Interviewer: What surface does the binder cover on this target, a HEPN domain-containing protein from Lacticaseibacillus?

Designer: A mostly helical face, with aromatic and aliphatic side chains bordered by charged and polar ones. The structures and binding effects discussed here all come from computation, with none measured.

Interviewer: The target sequence, possibly just one domain of the protein, is: MDDVEAQAQAERTAWLLERTQQQAQRAQRYPDQLFWRACANFVRQQDHALTMARGEVDGRTWDHEQW

The starting binder, a nanobody numbered sequentially along its chain, is: EVQLQASGGGLVQAGGSLRLSCAASGRTSDILVTAWFRQAPGKEREFVTAILTAIGVTSYTDSVKGRFTISRDNAKNTVYLEMNSLKPEDTAVYYCATQLISRLGSLGTVEDYDYWGQGTQVTVSS

Where do its binding loops sit?

Designer: CDR1 touches the target's W36 and F35, while CDR2 lies along F35, A38, C39 and F42. CDR3 reaches from the target's W15, L16, R19 and Q23 across to D32, F35 and W36. Each design mutates the binder and is compared with the best design so far.

Interviewer: In CDR2, T58 only grazes the target's F35. What does T58M do?

Designer: It is expected to reduce affinity, and no reliable pose emerges. The long methionine may be hard to accommodate, though so faint a contact explains little.

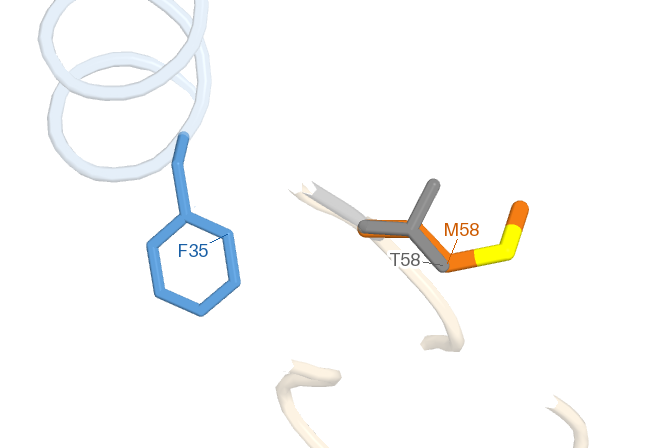
T58M beside target F35, with the old side chain gray, the new one orange and the target blue, as in all close-ups. In every panel, a dashed line is a polar contact in that particular model; the discussion ignores those that don't recur across predictions.

Interviewer: L52, also in CDR2, rests against the target's F35 and C39. How does L52V fare?

Designer: The modelled interaction gets weaker, and the binder's placement becomes uncertain. Valine is shorter and branches next to the backbone, so it probably cannot fill the same space on this hydrophobic patch.

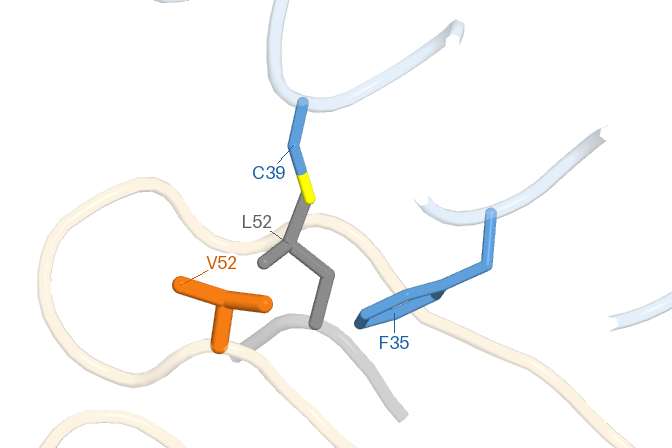
L52V with target F35 and C39.

Interviewer: Over in CDR3, S102 brushes the target's W15. What about S102F?

Designer: Affinity is expected to fall, with no dependable pose. Aromatic rings can pack well together, but this position may lack the room or orientation for a phenylalanine to reach the tryptophan usefully.

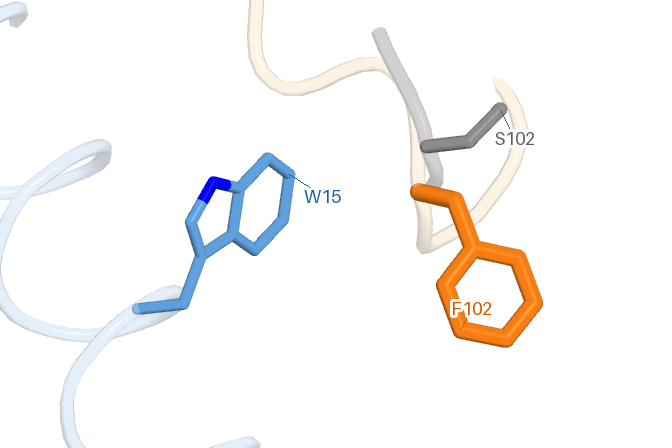
S102F near target W15.

Interviewer: A54 in CDR2 lies against the target's F42. What happens with A54L?

Designer: The modelled interaction gets much weaker. There is no trustworthy pose to inspect, but a bulky, branched hydrocarbon may crowd the target where alanine's methyl group fits.

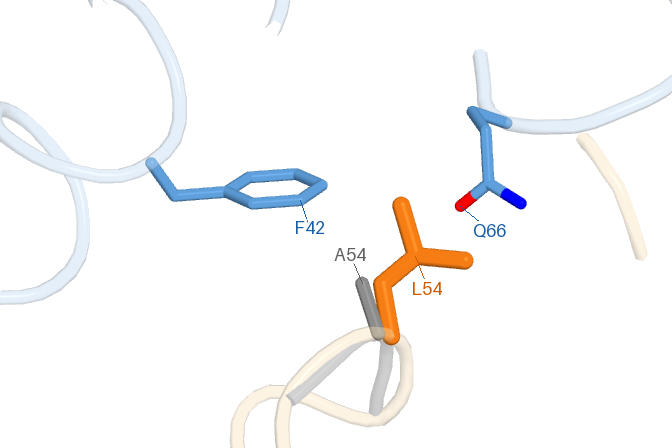
A54L laid onto the earlier pose, with target F42 and Q66.

Interviewer: A50, at the start of CDR2, has only a glancing contact with the target's F35. And A50G?

Designer: That is expected to reduce affinity sharply, leaving the pose unresolved. The contact hardly accounts for it. Glycine removes a methyl group and frees the backbone, which might loosen the support for the loop.

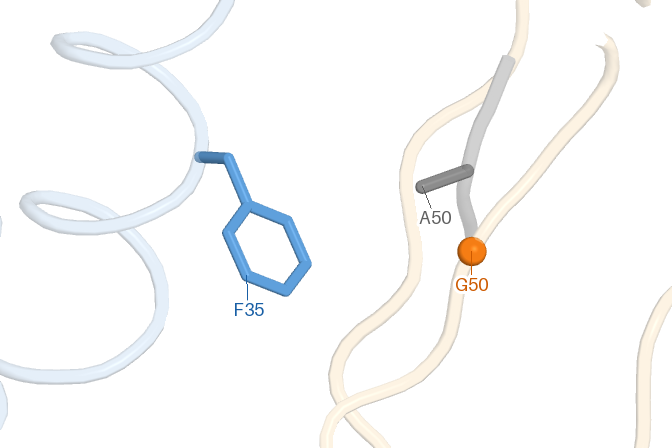
A50G with target F35.

Interviewer: Back to T58, at the fringe of the target's F35. What comes of T58A?

Designer: The modelled interaction gets stronger, and this becomes the best design so far. A58 still only skims F35, but the neighboring binder residue S59 gains contact with the target's P31. A smaller side chain may let this stretch settle closer, which would also fit the result with methionine.

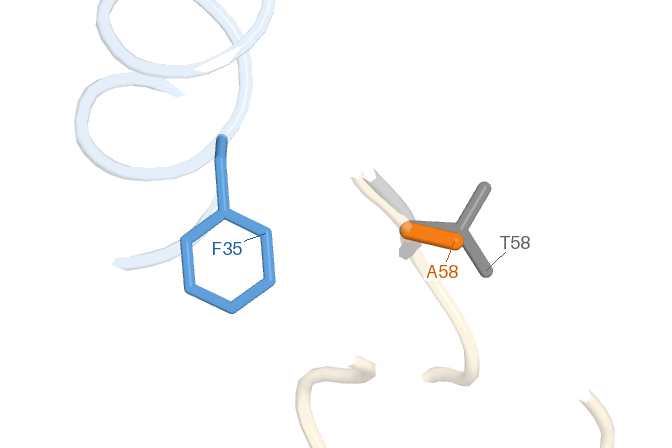
T58A beside target F35.

Interviewer: With T58A carried forward, take L107 in CDR3, which sits against the target's D32, F35 and W36. What does L107F do?

Designer: A large drop in affinity is expected, and the binder finds no convincing placement. Phenylalanine is still hydrophobic, so shape is the likely problem: a rigid, flat ring may not fit where leucine does.

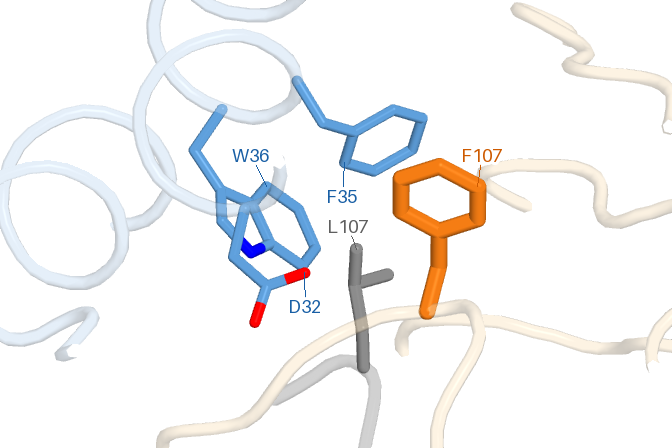
L107F with target D32, F35 and W36.

Interviewer: S59 in CDR2 touches the target's P31 and F35 and hydrogen-bonds to its D32. How about S59R?

Designer: The modelled interaction becomes far weaker, with no reliable pose. Arginine could in principle pair with the aspartate, but it is probably too long for a spot where serine already reaches the target.

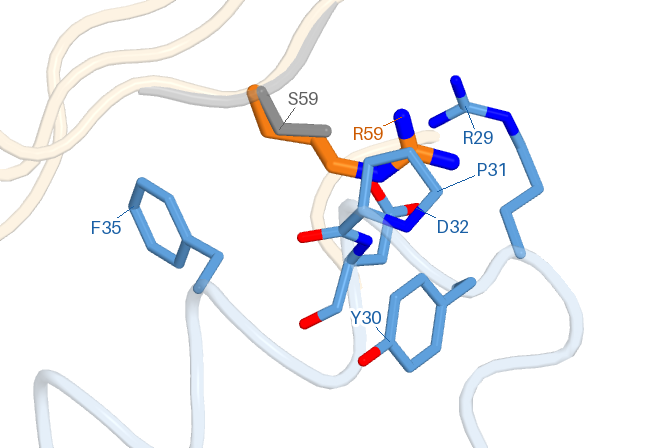
S59R laid onto the earlier pose, near target R29, P31, D32 and F35.

Interviewer: What if L52, lying on the target's F35 and C39, takes the mutation L52Q?

Designer: That is expected to reduce affinity. The pose shifts, with Q52 touching the target's F35, W36 and C39. The binder's V33 trades F35 for W36, and its I55 and V57 gain C39, while its A54 loses F42 and its S59 loses P31. The new contacts apparently don't compensate, perhaps because burying a polar amide on a hydrophobic patch is costly.

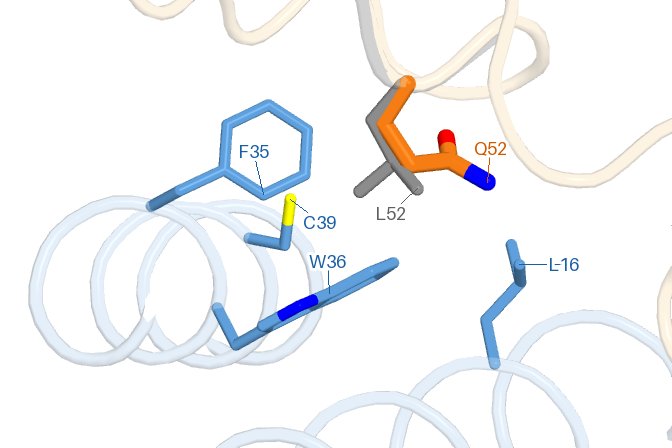
L52Q with the old binder laid onto the new pose, among target L16, F35, W36 and C39.

Interviewer: S106 in CDR3 makes a backbone hydrogen bond with the target's Q23. What follows from S106L?

Designer: Expected affinity falls steeply, and the pose is uncertain. A backbone bond depends on how the chains are positioned, and leucine's bulk may push the loop out of place.

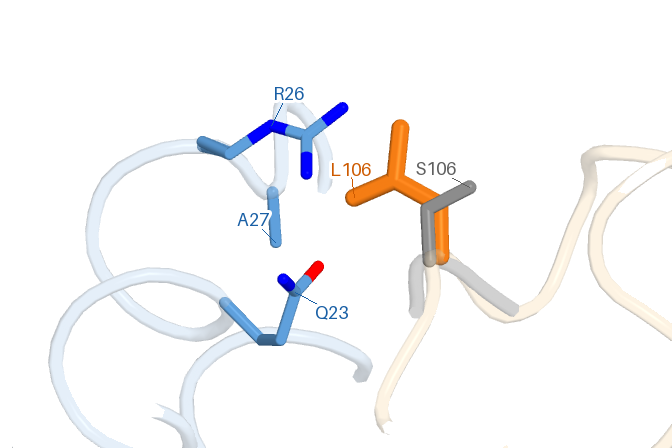
S106L near target Q23, R26 and A27.

Interviewer: Returning to L107 and its contacts with the target's D32, F35 and W36, what does L107K give?

Designer: A much weaker modelled interaction, without a credible pose. Despite the nearby aspartate, lysine would bring a charge against aromatic rings. Taken with phenylalanine, this suggests the site needs both leucine's shape and its nonpolar character.

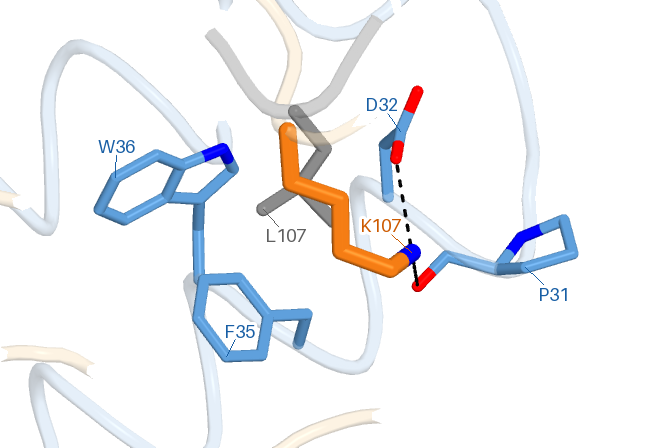
L107K with target P31, D32, F35 and W36.

Interviewer: L52I swaps the leucine on the target's F35 and C39 for its isomer. What happens?

Designer: It is expected to reduce affinity greatly, and no placement is dependable. Isoleucine matches leucine in size but, like valine, branches beside the backbone. The branch point seems to matter here, while glutamine suggests that polarity does too.

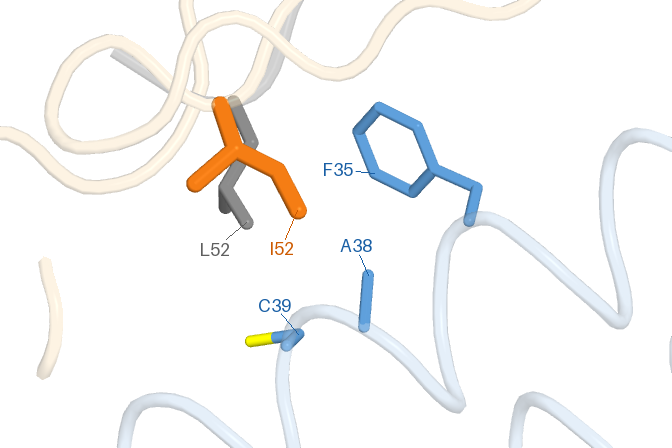
L52I with target F35, A38 and C39.

Interviewer: Its neighbor I51 makes only slight contact with the target's F35. And I51V?

Designer: The modelled interaction is essentially unchanged, and the best design so far keeps I51. Valine brushes F35 just as lightly, so the missing carbon probably contributes little to the interface.

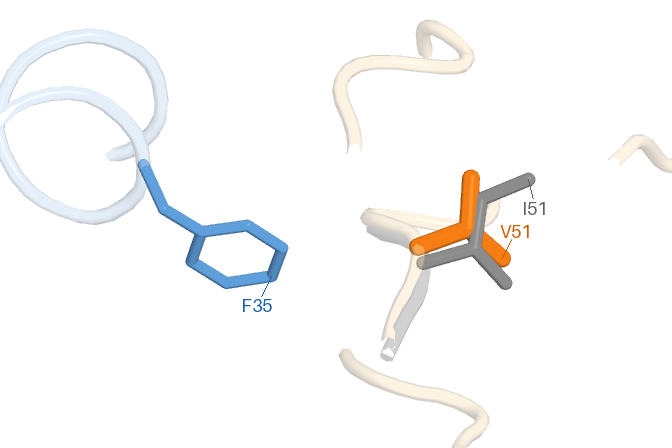
I51V beside target F35.

Interviewer: S59 still contacts the target's P31 and F35 and bonds to D32. What does S59W do?

Designer: The modelled interaction gets far weaker, and the pose cannot be trusted. Tryptophan removes the serine hydroxyl and probably needs much more room than the surface leaves.

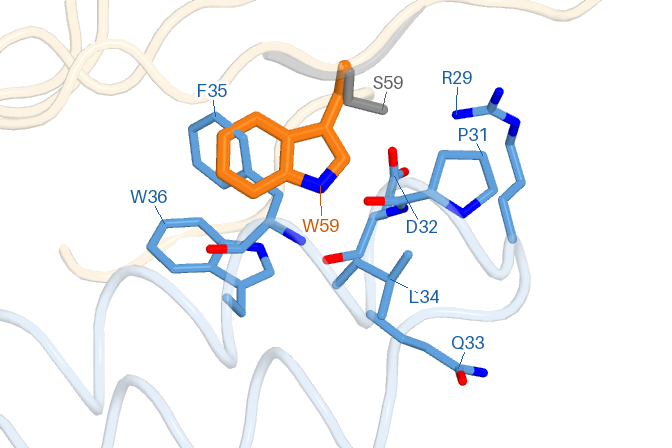
S59W laid onto the earlier pose, with target residues including P31, D32 and F35.

Interviewer: And S59H, putting a smaller, polar ring at that same spot by the target's P31, D32 and F35?

Designer: This too is expected to reduce affinity markedly, with no settled pose. Histidine can form hydrogen bonds, but that seems to be of little use if the ring cannot fit.

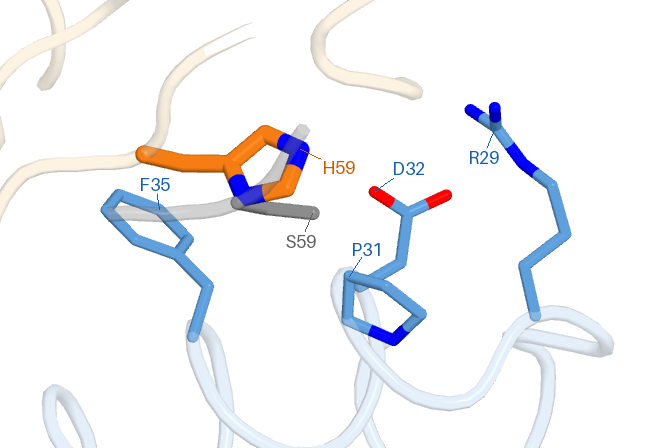
S59H with target R29, P31, D32 and F35.

Interviewer: A54 rests on the target's F42. How does A54D turn out?

Designer: It is expected to enhance affinity, and joins T58A in the best design so far. The pose shifts: D54 forms a salt bridge with the target's R12 and lies against its L16. In CDR1, the binder's S29 gains a backbone hydrogen bond with R12, its L32 gains the target's W15, and its V33 moves from F35 to W36. The binder's S59 gives up both P31 and its bond to the target's D32.

Since leucine at this position weakens the modelled interaction, the benefit probably comes from the charge pairing and the rearrangement around it, rather than from added size.

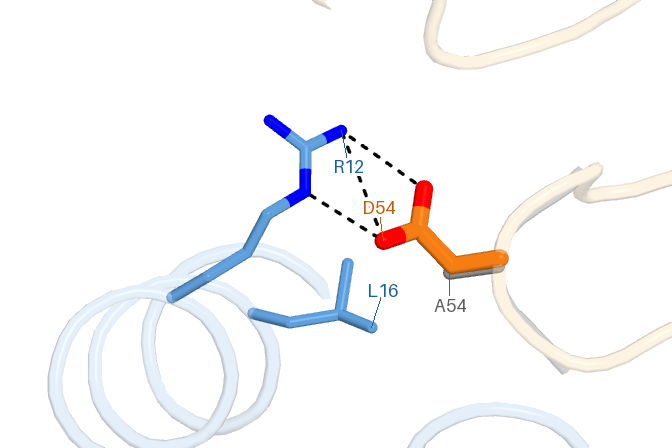
A54D with the old binder laid onto the new pose, beside target R12 and L16.

Interviewer: In this pose, S59 just lies against the target's F35. What about S59N?

Designer: The modelled interaction gets much weaker, and the placement is again uncertain. Even a modest enlargement is poorly tolerated, with the serine's bond to the target's D32 already gone. Limited space would fit all the replacements tried here.

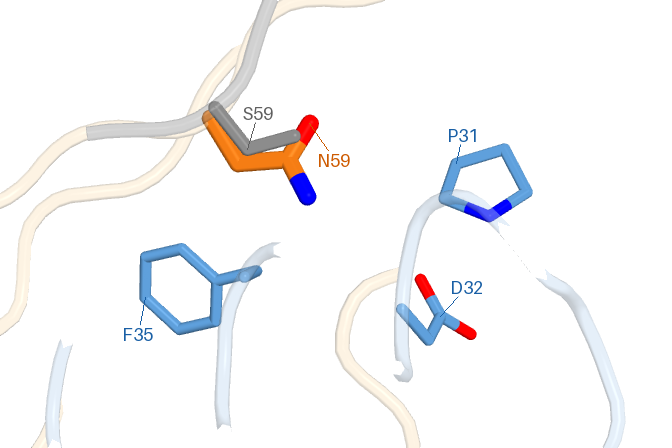
S59N near target P31, D32 and F35.

Interviewer: The binder's L32 in CDR1 touches the target's W15 and W36. What does L32F do?

Designer: It is expected to reduce affinity substantially. F32 keeps W36 but loses W15, and the binder's S29 loses its backbone bond with the target's R12. Leucine seems able to bridge the tryptophans in a way the flat ring cannot.

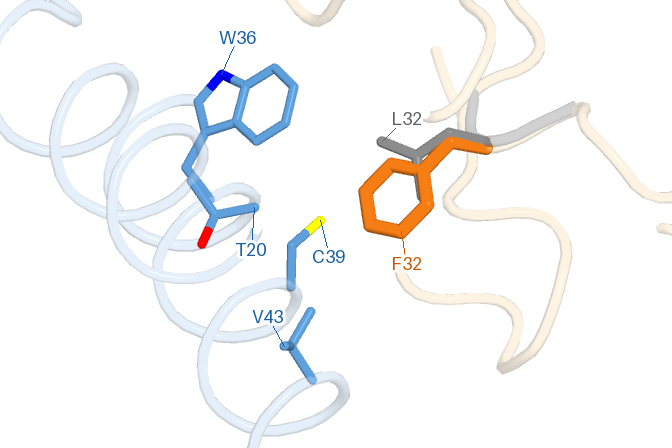
L32F with the old binder laid onto the new pose, near target T20, W36, C39 and V43.

Interviewer: Which design is best overall?

Designer: The one carrying T58A and A54D. Its modelled interaction is much stronger than the starting binder's, although confidence in the predicted interface is only moderate.

Its sequence is: EVQLQASGGGLVQAGGSLRLSCAASGRTSDILVTAWFRQAPGKEREFVTAILTDIGVASYTDSVKGRFTISRDNAKNTVYLEMNSLKPEDTAVYYCATQLISRLGSLGTVEDYDYWGQGTQVTVSS

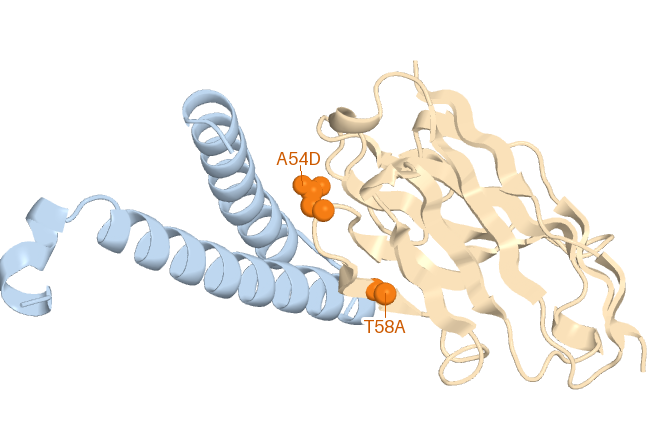
The final complex, with the target pale blue, the binder pale orange and the side chains that differ from the start as orange spheres.

Interviewer: So what does this target want from a binder?

Designer: The predictions favor well-fitted aliphatic side chains over its hydrophobic face. Leucine is preferred at binder position 32, against the target's W15 and W36; at 52, against L16, W36 and C39; and at 107, against D32 and F35. The binder's I55 and V57 cover the target's C39 and F42, and its I101 and L104 meet the stretch from W15 to R26, though these positions are untested.

At the edge, the predictions favor aspartate at binder position 54, paired with the target's R12, and small residues elsewhere: alanine at 50 and 58, and serine at 59, 102 and 106. They argue against enlarging those small residues, putting glycine at 50, or replacing the interface leucines with aromatic rings, polar or charged groups, or side chains that branch next to the backbone.